Researcher: An arginine on a target loop, surrounded by antibody heavy-chain residues, marks this site on a DUF2218 domain-containing protein from Yersiniaceae.

The target is: MFNSIAIVETPHAANYLRKLCIHWQQRFTVEFDTKSGTIDFGNGETTHISVTDRSLKICVSAPQKNCVNELEQIVEEHINRFSRKESLFFNWRMSD

The starting antibody Fv is: VH: QVQLQQSGPGLVKPSGTLSLTCAVSGASITNRYSWSWVRQSPGRGLEWIGGINANGNIFYSPSLKSRVTMSVDQPKNQFSLHLTSVTAADTAVYYCARYEDGLRYWGQGTLVTVSS VL: DIQLTQSPSSLSVSVGDRVTITCRASQAIYPLQAWYQQKPGKAPKLLLYADDILDSGVPSRFSGSGSGTDFTLTISSLQPEDFATYYCQHAFKGIFFGGGTKVEIK

Modeller: That is target Arg27. Numbering is sequential along each chain, and residues without a heavy-chain or light-chain label are the target's. All structures and binding effects here are computed, not measured.

Researcher: If we introduce heavy-chain p.Arg32Glu+p.Ser34Tyr and light-chain p.Leu32Phe+p.Gly94Leu, should we expect improvement?

Modeller: No, expect a large decline. Originally, heavy-chain Arg32 and Ser34 hydrogen-bond to Arg27 and Gln26, and light-chain Leu32 rests against His23 and Phe82. The variant cannot be placed reliably, so its contacts offer no explanation. The starting Fv remains the working design.

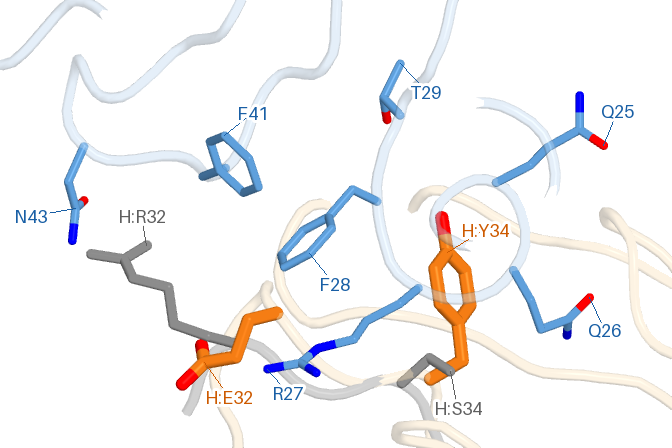
Heavy-chain p.Arg32Glu+p.Ser34Tyr is overlaid on the earlier pose near Gln26 and Arg27, with old side chains gray, new ones orange and target residues blue. The close-ups each come from a single predicted structure, whose polar contacts are dashed; the description keeps to bonds found in a majority of the models.

Researcher: Does the light-chain p.Ala91Tyr variant bind more tightly than the working design?

Modeller: Yes, tighter binding is predicted, and it is kept. Alanine reaches only Gln26, while tyrosine also reaches Gln25, probably filling spare space. Heavy-chain Glu100 gains a backbone hydrogen bond to Arg27 and light-chain Tyr49 engages His23 and Arg81, although light-chain Leu32 and Lys93 lose contacts.

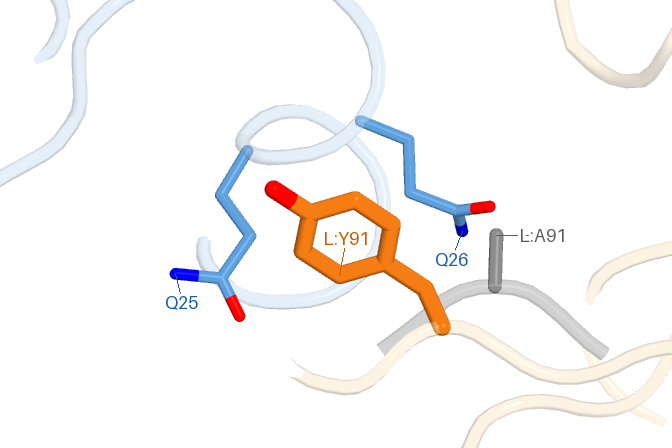
Light-chain p.Ala91Tyr is shown with target Gln25 and Gln26.

Researcher: Should I expect heavy-chain p.Asn53Leu+p.Asn57Glu+p.Phe59Arg with light-chain p.Phe92Asn to leave binding intact, or change it?

Modeller: Expect a change for the better, so all four carry forward. Heavy-chain Leu53 trades a Thr29 hydrogen bond for packing against Arg27, heavy-chain Glu57 still bonds to Thr29, and heavy-chain Arg59 reaches the Gln25 backbone. Light-chain Asn92 only grazes Gln26. No substitution can be credited alone.

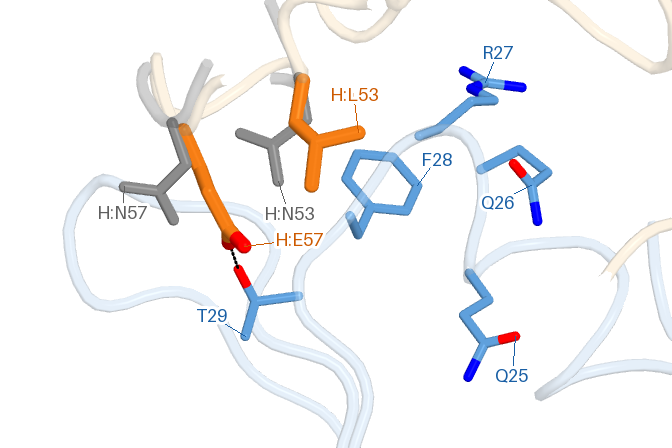
Heavy-chain p.Asn53Leu+p.Asn57Glu is shown with target Gln25 through Thr29.

Researcher: Does heavy-chain p.Asp101Leu improve recognition of the target?

Modeller: No, predicted recognition worsens, so aspartate stays. It hydrogen-bonds to His23 and forms a salt bridge with Arg81. Leucine lies against His23 and Phe82 but can make neither bond, a likely cause. The pose also shifts, separating heavy-chain Arg32 from Glu45.

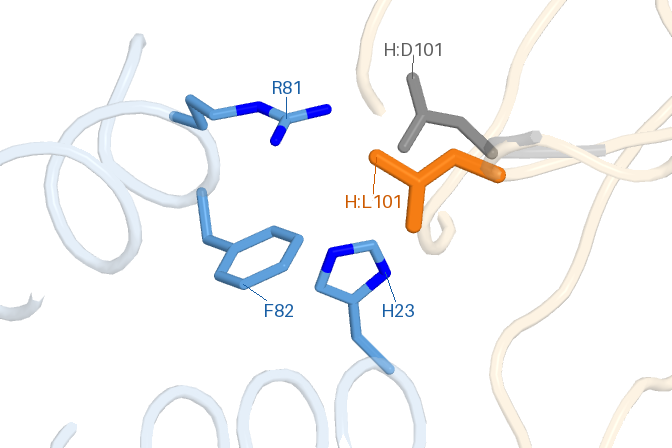
Heavy-chain p.Asp101Leu appears with target His23, Arg81 and Phe82, the old binder overlaid on the new pose.

Researcher: Does heavy-chain p.Arg32Glu+p.Asp101Tyr with light-chain p.Ala50Ile+p.Asp52Ile sacrifice binding strength?

Modeller: Yes, predicted strength falls sharply, and the set is dropped. No dependable structure emerges, but removing the side chains that form salt bridges with Glu45, Arg81 and Arg84 plausibly spoils the charge match.

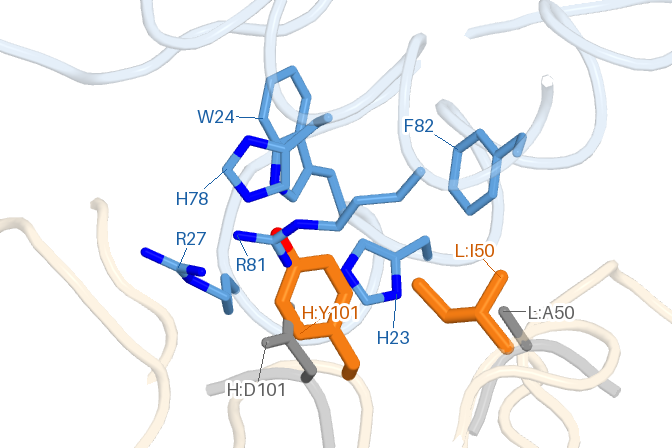
Heavy-chain p.Asp101Tyr and light-chain p.Ala50Ile are overlaid on the earlier pose near target His23, Arg81 and Phe82.

Researcher: Would light-chain p.Ile53Gln count as affinity-maturing?

Modeller: No, it erodes predicted affinity, so isoleucine stays. Isoleucine nestles against Arg81 and Phe82, whereas glutamine merely brushes Arg81 and Arg84. The aromatic ring and arginine's hydrocarbon stem seem to prefer a nonpolar neighbour.

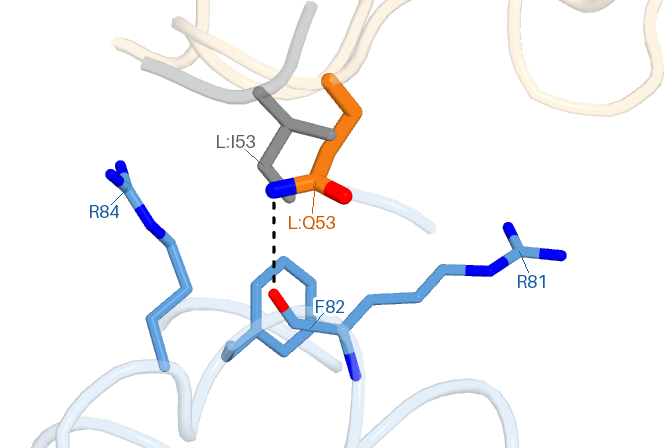
Light-chain p.Ile53Gln is shown with target Arg81, Phe82 and Arg84.

Researcher: If we introduce heavy-chain p.Ser34Gln and light-chain p.Pro31Arg, should the binder improve?

Modeller: No, expect no meaningful change, and neither is kept. Glutamine repeats serine's hydrogen bond to the Gln26 backbone. Light-chain Arg31 turns proline's faint Arg18 contact into a backbone hydrogen bond, without evident benefit.

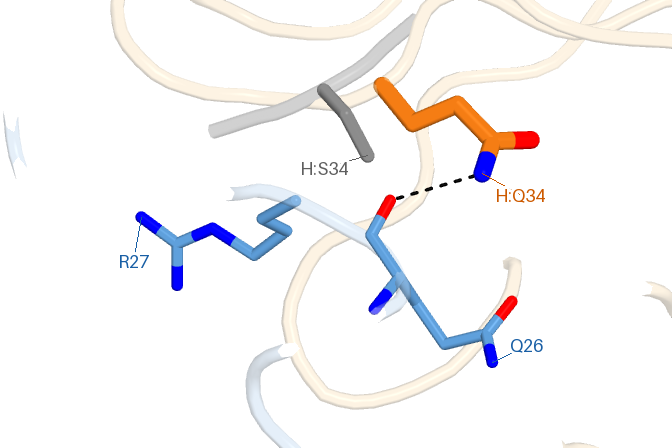
Heavy-chain p.Ser34Gln is shown with target Gln26 and Arg27.

Researcher: Does the variant with heavy-chain p.Tyr33Gln and light-chain p.Tyr91Phe bind more tightly?

Modeller: No, modelled binding is far weaker, and both tyrosines stay. Glutamine largely gives up the ring's packing against Arg27. Phenylalanine still meets Gln26 but lacks the hydroxyl. Heavy-chain Glu100 also loses its Arg27 bond, and light-chain Tyr49 leaves His23. This step cannot apportion the loss.

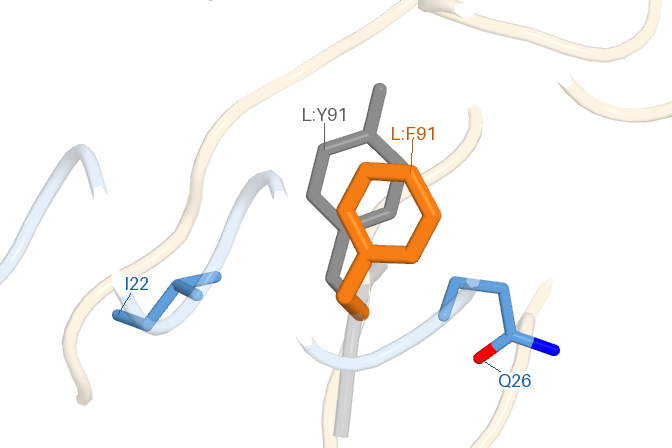
Light-chain p.Tyr91Phe is shown with target Ile22 and Gln26.

Researcher: Should heavy-chain p.Arg32Ser with light-chain p.Asn92Leu leave binding intact, or change it?

Modeller: Expect a change for the worse, so both are discarded. Serine keeps the backbone bond to Arg27 and contact with Phe28, but loses arginine's reach to Ile74 and salt bridge with Glu45. That may outweigh leucine's new contacts with Ile22 and Gln26.

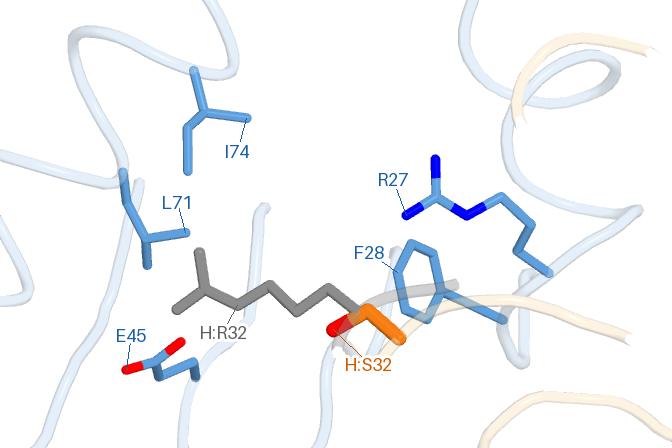
Heavy-chain p.Arg32Ser is shown with target Arg27, Phe28, Glu45 and Ile74.

Researcher: Does heavy-chain p.Tyr33Ser+p.Arg59Gln confer improved recognition?

Modeller: No, predicted recognition is about the same, and the working design stands. Packing against Arg27 fades and the bond to Gln25 disappears, perhaps offset as light-chain Tyr91 bonds to the Gln25 backbone and heavy-chain Leu53 meets Thr29. Tolerating the loss of heavy-chain Tyr33 here casts suspicion on the earlier light-chain p.Tyr91Phe, without proving it responsible.

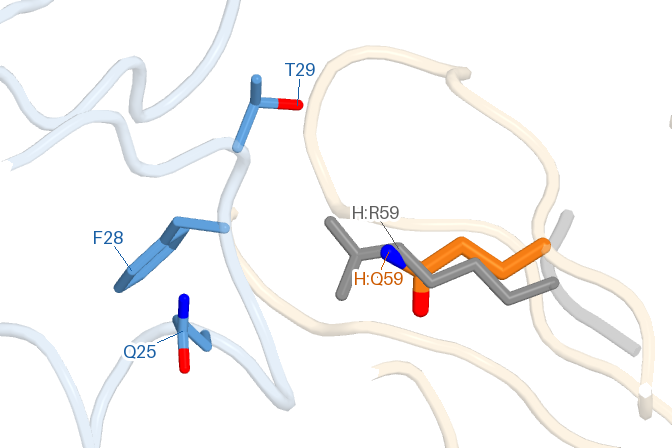
Heavy-chain p.Arg59Gln is shown with target Gln25, Phe28 and Thr29.

Researcher: Does heavy-chain p.Ser34Thr sacrifice binding strength?

Modeller: No, computed strength is preserved, though without a gain serine stays. Threonine, like serine and glutamine, hydrogen-bonds to the Gln26 backbone, suggesting that several polar side chains can serve here.

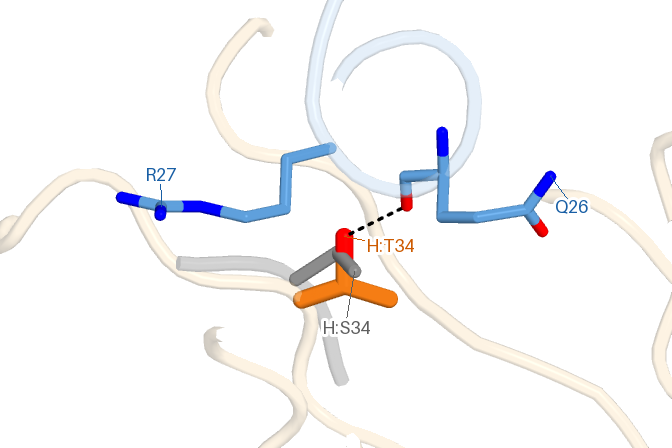
Heavy-chain p.Ser34Thr is shown with target Gln26 and Arg27.

Researcher: Would heavy-chain p.Arg59Phe with light-chain p.Tyr30Leu+p.Leu32Ile+p.Gly94Val mature affinity?

Modeller: No, predicted affinity erodes severely, and none is retained. Phenylalanine cannot make arginine's bond to Gln25. Light-chain position 30 loses Ile22, light-chain position 32 loses His23, and light-chain Val94 finds no lasting partner. These scattered losses may add up.

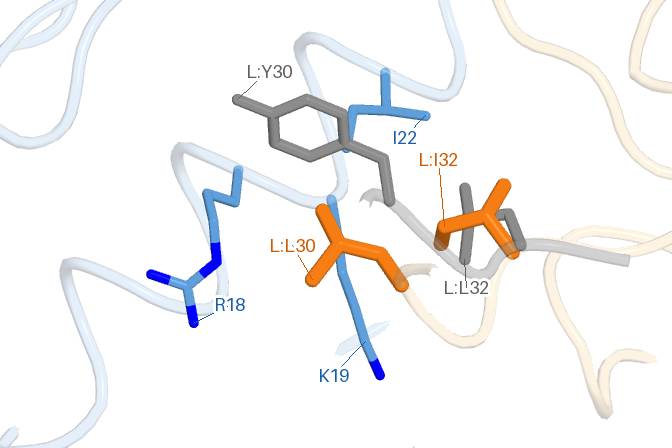
Light-chain p.Tyr30Leu+p.Leu32Ile appears with target Arg18, Lys19 and Ile22, the old binder overlaid on the new pose.

Researcher: If we introduce heavy-chain p.Arg32Ile+p.Tyr99Thr+p.Glu100Leu and light-chain p.Tyr49Ser, should we expect improvement?

Modeller: No, expect a steep decline, leaving the working design unchanged. The replaced heavy-chain residues all engage Arg27, and light-chain Tyr49 leans on His23. Disturbing both areas may be too much, but the variant's placement is too uncertain to tell.

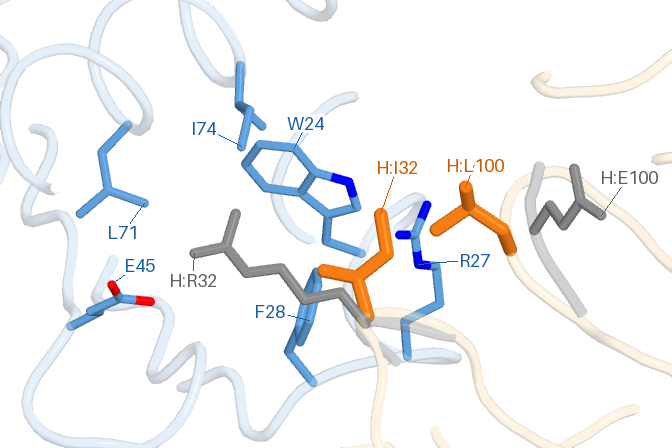
Heavy-chain p.Arg32Ile+p.Glu100Leu is overlaid on the earlier pose near target Trp24, Arg27, Phe28 and Glu45.

Researcher: Does the light-chain p.Tyr30Asp+p.Pro31Ala variant bind more tightly?

Modeller: Yes, it is predicted to, and it becomes the working design. Aspartate keeps tyrosine's contacts with Arg18 and Ile22 and adds a salt bridge to Arg18, while alanine, like proline, hardly engages. Light-chain Tyr91 now hydrogen-bonds to His23, and the light-chain Asn92 backbone to Gln26. Charge pairing and a less constrained loop may both help.

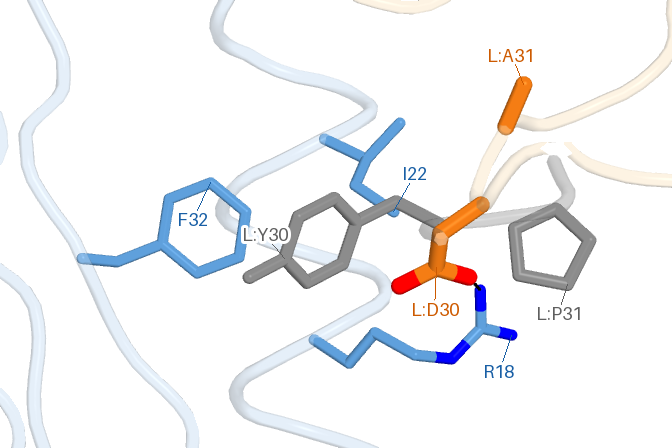
Light-chain p.Tyr30Asp+p.Pro31Ala is shown with target Arg18, Ile22 and Phe32.

Researcher: Should I expect light-chain p.Asp30Trp+p.Asn92Tyr to leave binding intact, or change it?

Modeller: Expect it to worsen, so neither carries forward. Tryptophan spreads over target Arg18, Phe32 and Thr34 but forfeits the salt bridge. The new tyrosine loses asparagine's backbone bond to Gln26, and light-chain Tyr91 leaves His23. Bulk apparently cannot replace these polar interactions.

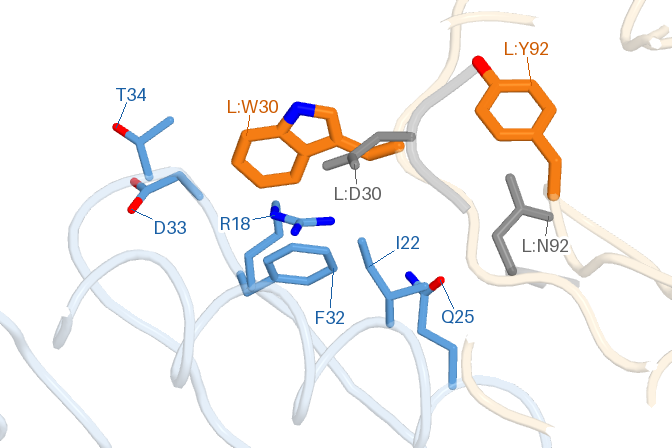
Light-chain p.Asp30Trp+p.Asn92Tyr is shown with target Arg18, Ile22, Gln25, Phe32 and Thr34.

Researcher: Does heavy-chain p.Asn55Thr with light-chain p.Gly94Val improve recognition?

Modeller: Yes, predicted recognition improves, and both are kept. Threonine preserves asparagine's hydrogen bond to Thr29 and adds packing against Thr29 and Asp40, plausibly through its branched shape. Valine, like glycine, only skims Gln26, though an indirect contribution is possible.

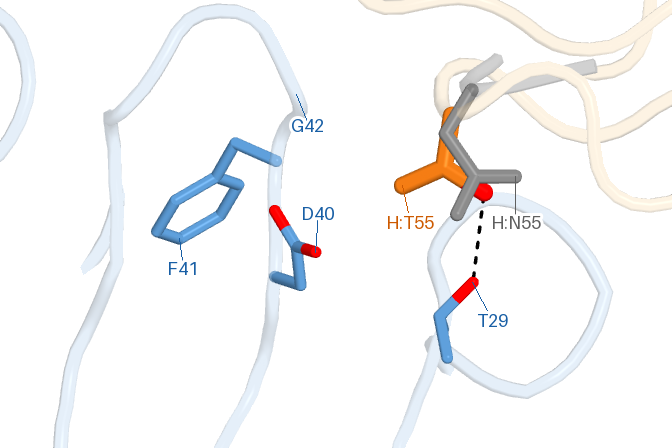
Heavy-chain p.Asn55Thr is shown with target Thr29, Asp40, Phe41 and Gly42.

Researcher: Which design is best overall?

Modeller: This one, predicted to be far better than the start, with a confidently modelled interface. It carries heavy-chain p.Asn53Leu+p.Asn55Thr+p.Asn57Glu+p.Phe59Arg and light-chain p.Tyr30Asp+p.Pro31Ala+p.Ala91Tyr+p.Phe92Asn+p.Gly94Val.

Its sequence is: VH: QVQLQQSGPGLVKPSGTLSLTCAVSGASITNRYSWSWVRQSPGRGLEWIGGILATGEIRYSPSLKSRVTMSVDQPKNQFSLHLTSVTAADTAVYYCARYEDGLRYWGQGTLVTVSS VL: DIQLTQSPSSLSVSVGDRVTITCRASQAIDALQAWYQQKPGKAPKLLLYADDILDSGVPSRFSGSGSGTDFTLTISSLQPEDFATYYCQHYNKVIFFGGGTKVEIK

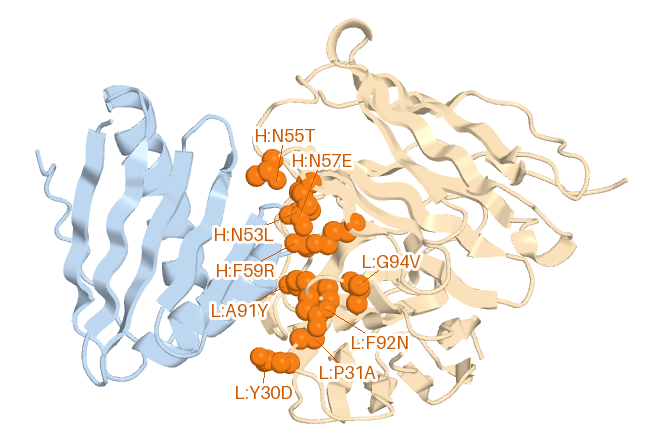
The whole final complex shows the target pale blue, the binder pale orange and side chains differing from the start as orange spheres.

Researcher: What does this target want from a binder?

Modeller: The predictions favor surrounding Gln25 through Thr29 with hydrogen bonds and close packing: a polar donor at heavy-chain 34, leucine and threonine at heavy-chain 53 and 55, and tyrosine at light-chain 91, the only substitution to improve the design on its own.

Around that centre, they favor complementary charges: heavy-chain Arg32 for Glu45 and Glu70, heavy-chain Asp101 for Arg81, and light-chain aspartates 30, 51 and 52 for Arg18, Lys19 and Arg84. Nonpolar light-chain Leu32 suits Ile22 and His23, as light-chain Ile53 suits Arg81 and Phe82.

They argue against trading those salt bridges for hydrophobic bulk, shortening heavy-chain Arg32, or making light-chain 53 polar. Single substitutions support keeping heavy-chain Asp101 and light-chain Ile53, while most other preferences are inferred from combined changes and modelled contacts.